Engineer: The surface this minibinder covers on its target, a phage protein, runs from one face of the target's first helix across a largely hydrophobic patch of neighboring helices and loops.

Target: MLNEELLEAVIKYKRNTGRNPNMLKLNPNYFRSILEELNYPEWIIKKKMTEMKKSIFGVPVELTDEVEEFEI

Starting binder: DEEEEEEEAEALGPSPLVEAAVVLHDRLAGTPATVEAIRRVVARNRPRARGVARRVLDSVDRMARRFLTLWYRYSQ

This is the structural model for those sequences.
């Protein structure tokens, strides 16, 4: 599951450094796939994709094509 | 952030409950204590949830359980 891989990376970061990540860089298509895996209805997905302050797992999100999936 | 809803809102279940479930998922972070509190909120609301709201609440609980598993795996 894509969301479980992302969650694991966030938890590993927090356990290794003692802090939440400051930001997650996510590919926009990857982020949408995550939201779909969470069973979000389309109107929620659109809202999450367009809102100014995006977050997941308590971590701010920046959508960028510079990554294929995510970068912490 | 208002969207046009279908005219038969009762068939869709409560929109506020879906939004609340999404917020719980967004806040699935911090410590095991926070995550366990989220699980209690999910359990309290699941019986009255239908359709999409129930599916999202179940997703939240599944991720909360996964969070706890991963948290303790990397602490040991």
């Amino acid at each position: 599951m894509l969301n479980e891989e992302l969650l694991e990376a966030v938890i590993k970061y927090k356990r290794n450094t003692g802090r939440n990540p400051n930001m997650l860089k996510l590919n926009p298509n990857y982020f949408r796939s995550i939201l779909e895996e969470l069973n979000y209805p389309e109107w929620i997905i659109k809202k999450k994709m367009t809102e100014m302050k995006k977050s997941i797992f308590g971590v701010p999100v920046e959508l960028t094509d510079e990554v294929e999936e995510f970068e912490i | 952030d208002e969207e046009e809803e279908e005219e038969e809102a009762e068939a869709l279940g409560p929109s506020p409950l879906v939004e609340a479930a999404v917020v719980l998922h967004d806040r699935l972070a911090g410590t095991p204590a926070t995550v366990e509190a989220i699980r209690r909120v999910v359990a309290r609301n699941r019986p009255r949830a239908r359709g999409v709201a129930r599916r999202v609440l179940d997703s939240v609980d599944r991720m909360a359980r996964r969070f706890l598993t991963l948290w303790y795996r990397y602490s040991q």

How do they meet?

Analyst: Binder helix 2 lies over target L38, Y40, I44 and F57, while helix 4 reaches from that patch to target L7, E8 and I11. All structures and binding changes here are computed, not measured. Each mutant is compared with the parent, the best design so far.

Engineer: Binder A9, in helix 1, has no steady target contact. What happens to binding if we go with A9E?

Analyst: Predicted binding is roughly unchanged, so the parent stays. The glutamate finds no lasting partner either.

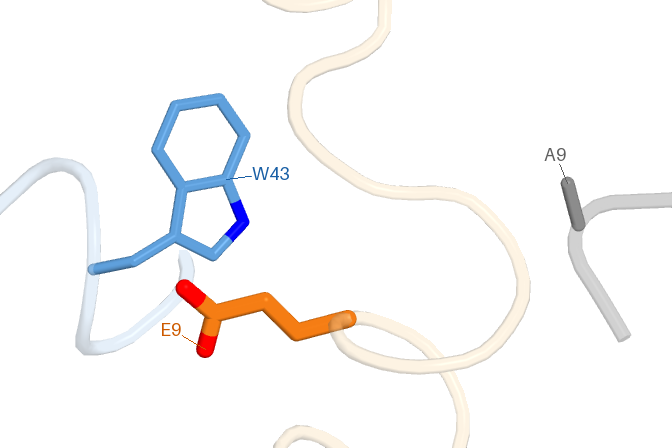
A9E near target W43, with the old binder overlaid on the new pose, the old side chain gray, the new orange and the target residue blue. Dashes in these pictures mark polar contacts in a single prediction; some don't hold up in repeat predictions, and the text doesn't count them.

Engineer: D1, at the binder's tip, is off the interface. Give me a call on D1L: keep, cut, or indifferent?

Analyst: Indifferent; modelled binding is flat, and D1 stays. Leucine has no target surface to settle against here.

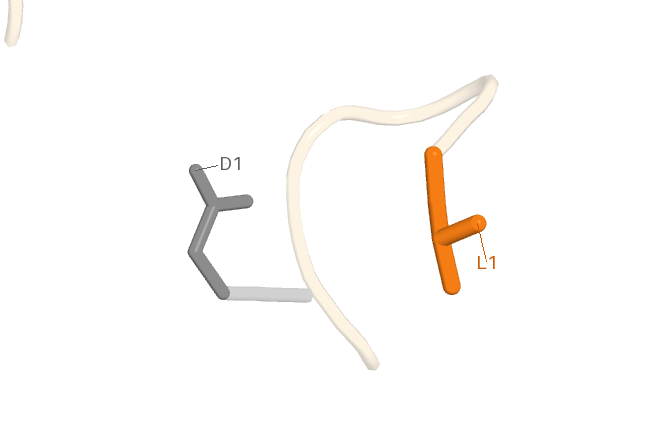
D1L, with no target residue close enough to draw.

Engineer: Neither L12 in helix 1 nor T34 in helix 3 holds the target. Might L12Q with T34Q bind more poorly?

Analyst: No; similar binding is expected. Both glutamines also stay clear of the target, and neither is kept.

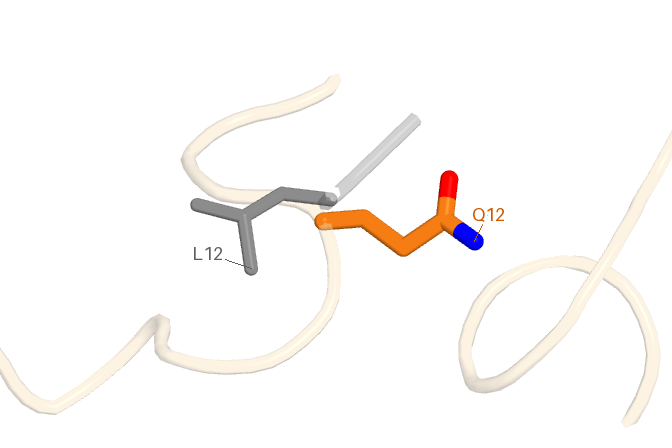
L12Q, with no target residue nearby.

Engineer: H25 in helix 2 rests on target L38 and F57. S59 in helix 4 touches target L38 and hydrogen-bonds to its backbone and to N39. Evaluate H25Q with S59D.

Analyst: This mutant is predicted to far outperform the parent, and replaces it. Q25 lies against target L38 and Y40. D59 still meets L38 and N39 but loses the backbone bond, and binder R66 loses its salt bridge to target E4. Flexible glutamine may fit the patch better than a rigid ring, though this pair alone cannot assign credit.

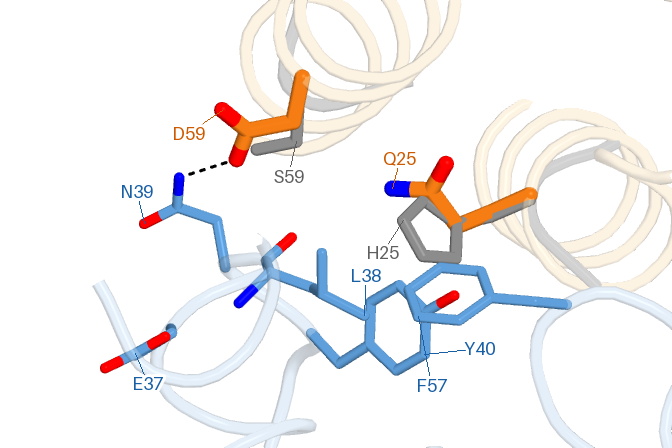
H25Q and S59D among target E37, L38, N39, Y40 and F57.

Engineer: F67 in helix 4 covers target L7 and I11. Rank F67Y against the parent.

Analyst: They look equivalent in the prediction, so F67 stays. Tyrosine covers the same residues, suggesting that the ring does the work and the hydroxyl is simply tolerated.

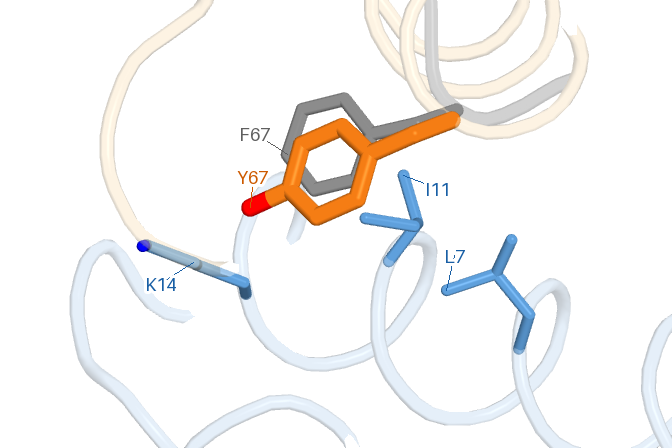
F67Y beside target L7, I11 and K14.

Engineer: Further along helix 4, Y74 hydrogen-bonds to target E8 and lies against E8, K12 and R15. What happens if we combine Y74S with F67Y?

Analyst: Predicted binding gets much weaker, with no reliable placement of the binder, so the parent stays. Since F67Y alone is neutral, the likely cause is Y74S, which removes a broad ring from the target's first helix.

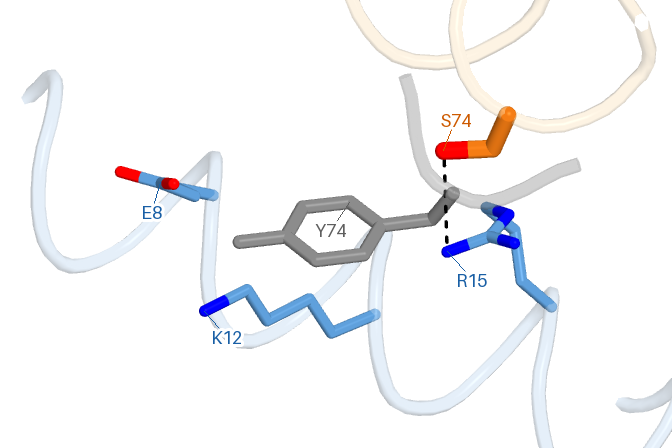
Y74S with target E8, K12 and R15.

Engineer: Also in helix 4, R55 grazes target N39, and L70 nestles among target L7, E8 and I11. Your call on R55Y with L70V?

Analyst: Cut; computed binding worsens sharply, and the pose is too uncertain to read contacts from. Valine may be too short and is less suited to a helix, but the new tyrosine could also be responsible.

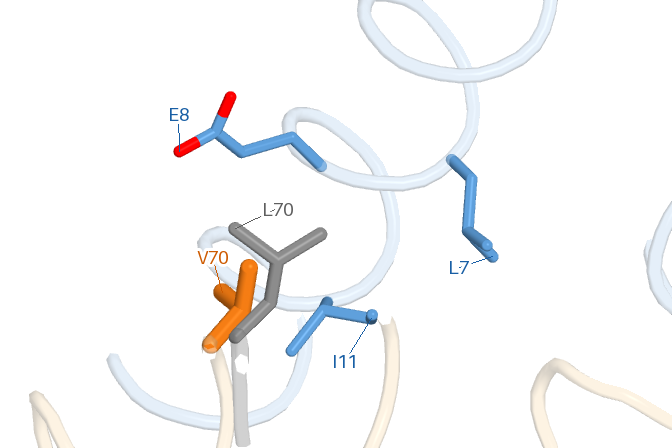
L70V with target L7, E8 and I11.

Engineer: Binder D59 touches target L38 and hydrogen-bonds to N39. Might reverting it, D59S, weaken binding?

Analyst: No; it is expected to bind better, and becomes the parent. Serine regains the bond to the target L38 backbone, probably because its hydroxyl can donate a hydrogen bond where a carboxylate cannot. Binder R66 recovers its salt bridge too. Only H25Q now separates this design from the start, so the earlier gain belongs to glutamine.

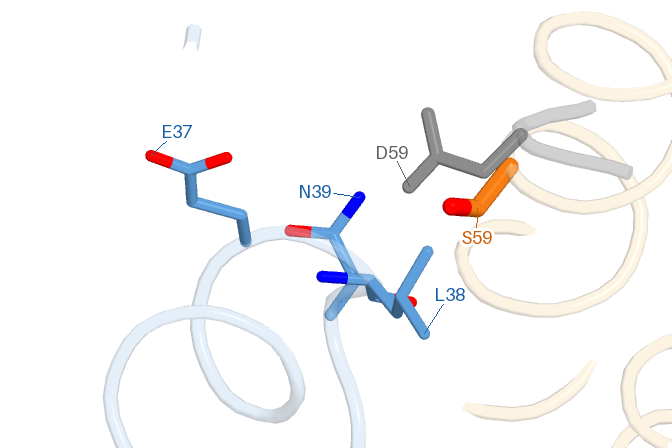
D59S beside target E37, L38 and N39.

Engineer: Binder Q25 sits on target L38 and Y40, while V41 in binder helix 3 has no steady target contact. Evaluate Q25H with V41I.

Analyst: It is predicted to fall far below the parent, and is dropped. Histidine keeps target L38 but loses Y40, and I41 stays off the interface. Given glutamine's earlier advantage, histidine is the likely cause.

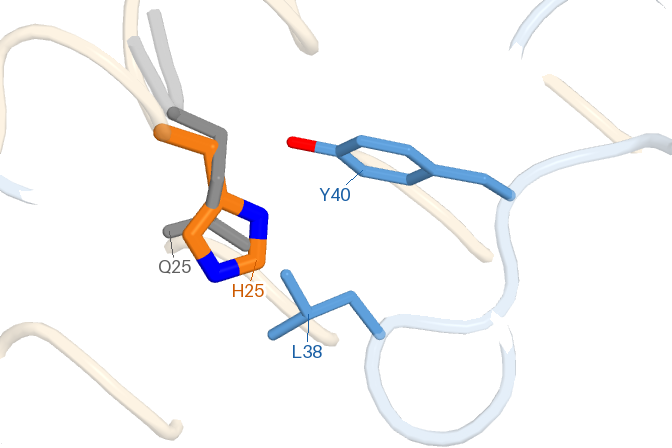
Q25H against target L38 and Y40.

Engineer: Back to binder Y74, bonded to target E8 and spread over K12 and R15. Which binds more strongly, Y74D or the parent?

Analyst: The parent, by a wide predicted margin, so it stays. Aspartate touches only target R15. It probably lacks the area to cover those long side chains, and its charge may repel E8.

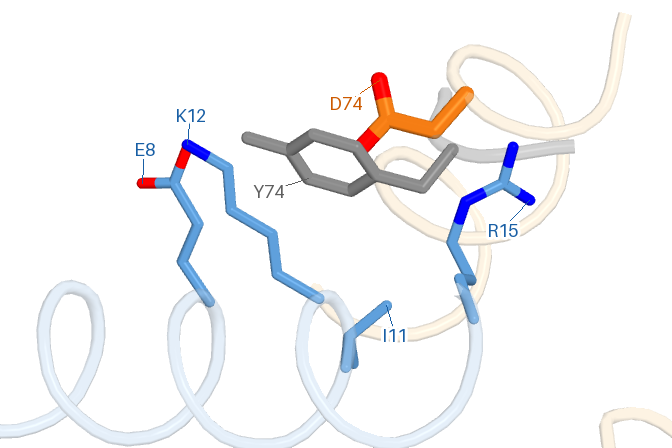
Y74D with target E8, I11, K12 and R15.

Engineer: D26 in helix 2 forms a salt bridge with target K48, and binder R55 brushes target N39. What happens with D26S and R55G?

Analyst: Modelled binding gets weaker, and neither is kept. S26 only skims target Y40, K48, F57 and G58, while the G55 backbone hydrogen-bonds to N39. Losing the charge pair could explain it, as could glycine loosening helix 4.

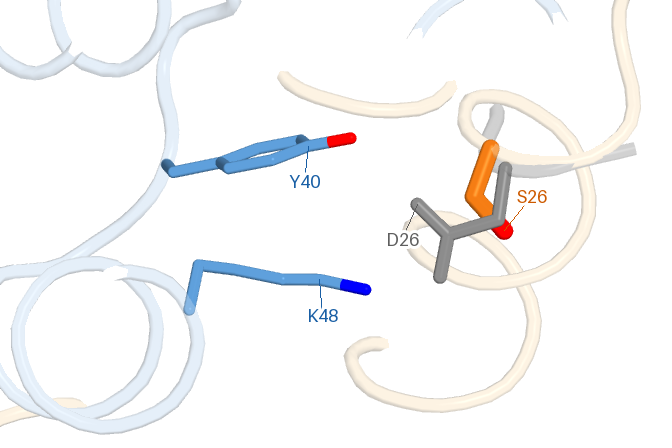
D26S near target Y40 and K48.

Engineer: In helix 4, V56 leans on target Y40, and R66 touches target L7 and pairs with E4. Keep, cut, or indifferent on V56I with R66F?

Analyst: Cut; predicted binding worsens. Binder I56 still meets Y40, but F66 lies against acidic target E4 and E8 without a salt bridge, plausibly a poor home for a nonpolar ring. Contacts shift elsewhere too, including loss of the bond from binder S59 to the target L38 backbone, and either mutation could contribute.

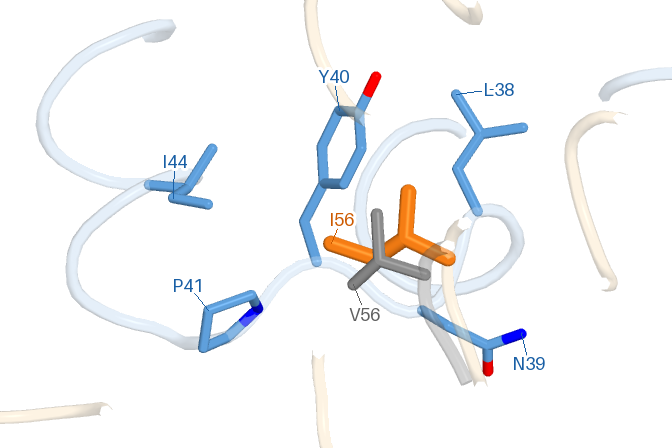
V56I among target L38, N39, Y40, P41 and I44.

Engineer: Binder Q25 contacts target L38 and Y40, and T31, in the loop after helix 2, has no steady partner. Might Q25M with T31G bind more poorly?

Analyst: No; better binding is expected, and both join the parent. M25 spans target L38, Y40 and F57, and binder D26 gains hydrogen bonds to target S55 and the F57 backbone. G31 just grazes target K14, to which binder G30 loses a backbone bond. Flexible, nonpolar methionine plausibly suits this hydrophobic patch, but the glycine may also help the loop settle.

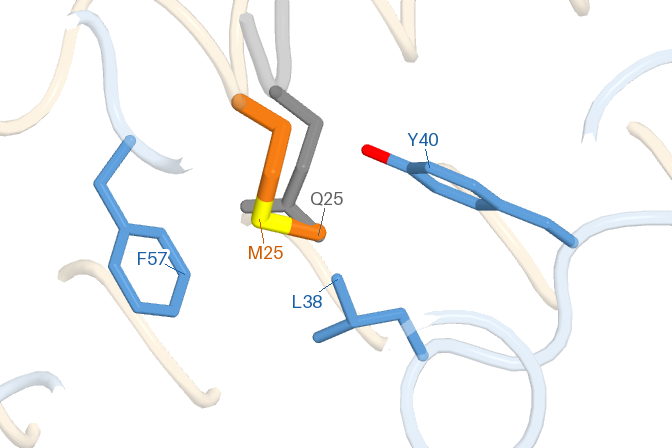
Q25M against target L38, Y40 and F57.

Engineer: Binder M25 now covers that patch, and D26 engages target K48, S55 and the backbone of F57 and G58. Evaluate M25R with D26L.

Analyst: It is predicted to underperform badly, with no trustworthy pose, so the parent stays. The pair puts charge on a hydrophobic patch and a nonpolar side chain in a polar network; either mismatch might be enough.

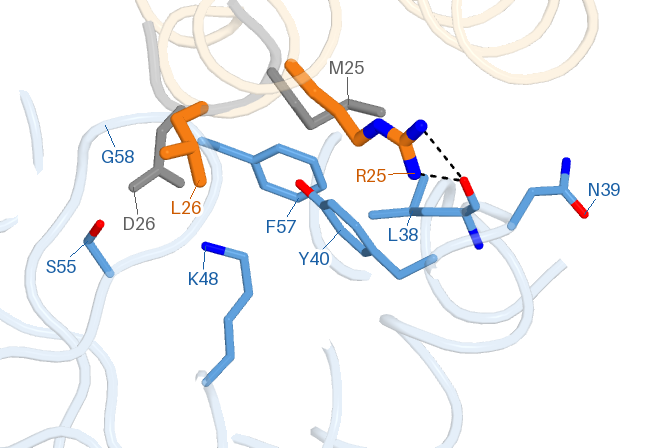
D26L and M25R with target L38, N39, Y40, K48, S55, F57 and G58.

Engineer: Binder Y74 now lies on target E8 and R15, hydrogen-bonding to both. Rank Y74F against the parent.

Analyst: Neither is predicted to be stronger, so Y74 stays. Phenylalanine loses the hydrogen bonds but covers target E8, I11, K12 and R15. Alongside the serine and aspartate results, this suggests that the ring matters more than the hydroxyl.

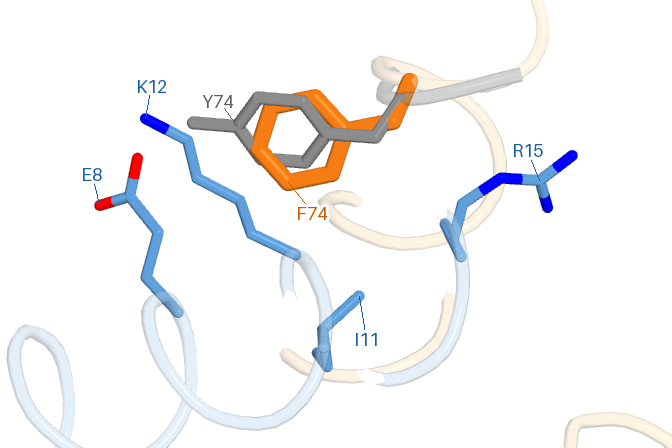
Y74F against target E8, I11, K12 and R15.

Engineer: R27 in helix 2 skims target F57 and G58, and D61 in helix 4 is off the interface. What happens with R27S and D61E?

Analyst: Nothing much in predicted binding, and the parent stands. S27 makes the same faint contacts and E61 no steady ones, so neither position seems to bear much load.

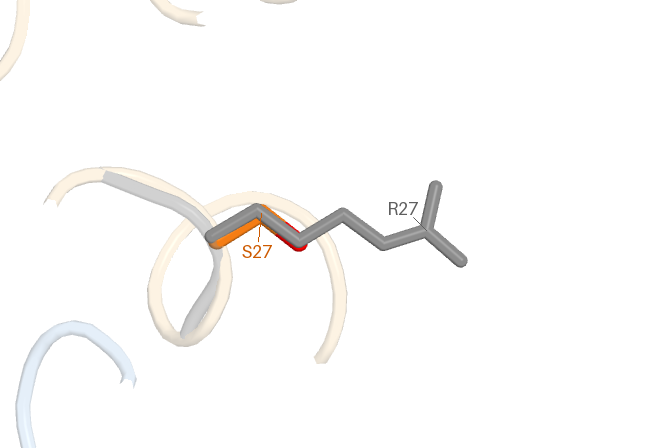
R27S, with no target residue near enough to show.

Engineer: L28 in helix 2 touches target F57, and binder L70 touches target E8 and I11. Your call on L28Y with L70V?

Analyst: Cut; computed binding drops steeply. Both new residues keep the old partners, so the contacts offer no clear explanation. L70V appears in another large loss, which makes it a suspect, though it is not isolated in either mutant.

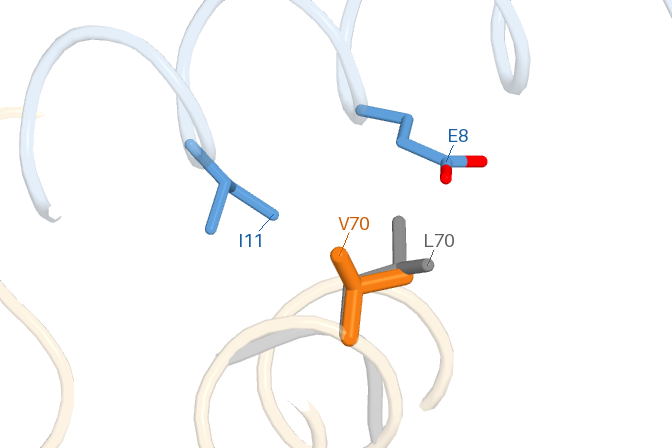
L70V beside target E8 and I11.

Engineer: Binder loop residue S15 brushes target W43, as R27 does target F57 and G58. Might S15N with R27S bind more poorly?

Analyst: No; binding is expected to be similar, and the parent stays. N15 still grazes W43 and S27 grazes F57, probably too lightly to matter.

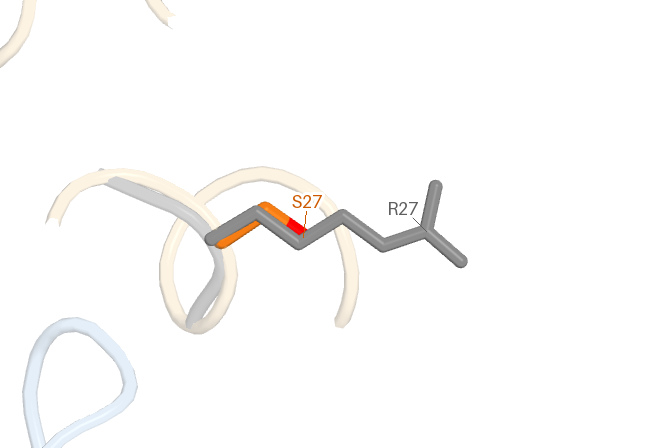
R27S, without any target residue in drawing range.

Engineer: V18 in helix 2 sits among target P41, W43 and I44, and M25 on target L38, Y40 and F57. Evaluate V18Y with M25V.

Analyst: It is predicted to trail the parent by far, and is dropped. Y18 keeps the same partners, but V25 reaches only F57, and binder D26 loses part of its hold on target G58. Short, branched valine probably cannot span the patch, though tyrosine's bulk may also displace the helix.

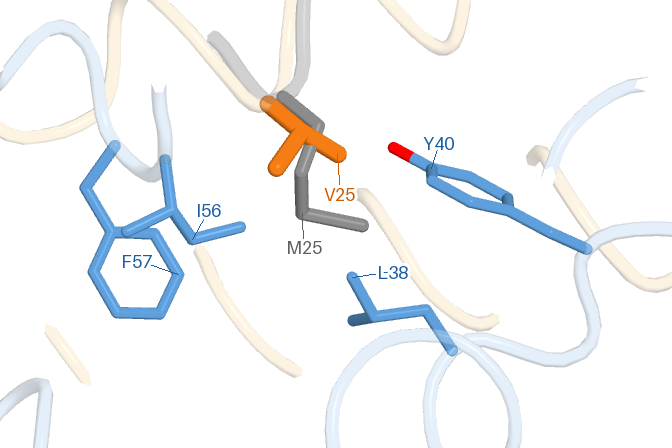
M25V with target L38, Y40, I56 and F57.

Engineer: Which design comes out best overall?

Analyst: The one carrying H25M and T31G, predicted to bind far better than the start, with a confidently modelled interface.

Final binder: DEEEEEEEAEALGPSPLVEAAVVLMDRLAGGPATVEAIRRVVARNRPRARGVARRVLDSVDRMARRFLTLWYRYSQ

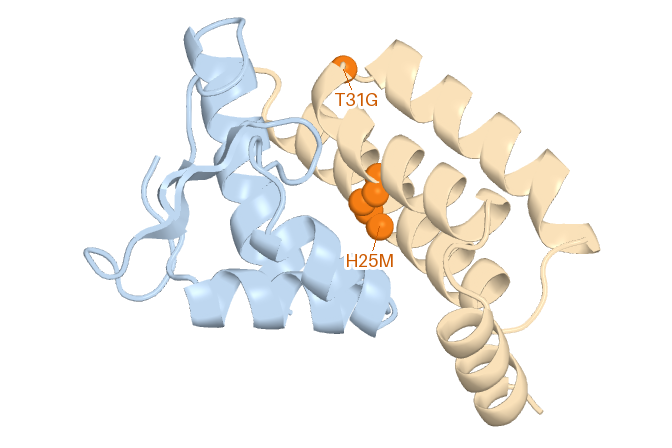
The whole final complex, with the target pale blue, the binder pale orange and side chains that differ from the start as orange spheres.

Engineer: So what does this target want from a binder?

Analyst: The predictions favor a long, flexible, uncharged side chain at binder position 25, over target L38, Y40 and F57. Glutamine beats histidine, and methionine, accompanied by G31, does better still. Beside it they favor aspartate at 26, facing target K48 and the loop from S55 to G58. On helix 4 they favor serine at 59, bonding to the target L38 backbone, and an aromatic ring at 74, either tyrosine or phenylalanine.

Binder V18, M63, F67 and L70 supply further hydrophobic contact, and R66 sits by target E4. Position 67 accepts tyrosine too, but the evidence for 18, 26, 66 and 70 comes only from paired mutations, and M63 is untested. Changes off the interface or at its fringe generally do little.

The predictions disfavor small polar residues at 74 and aspartate at 59. Less certainly, they argue against shortening L70, removing the charge of D26 or R66, and putting a charged or short, branched side chain at 25.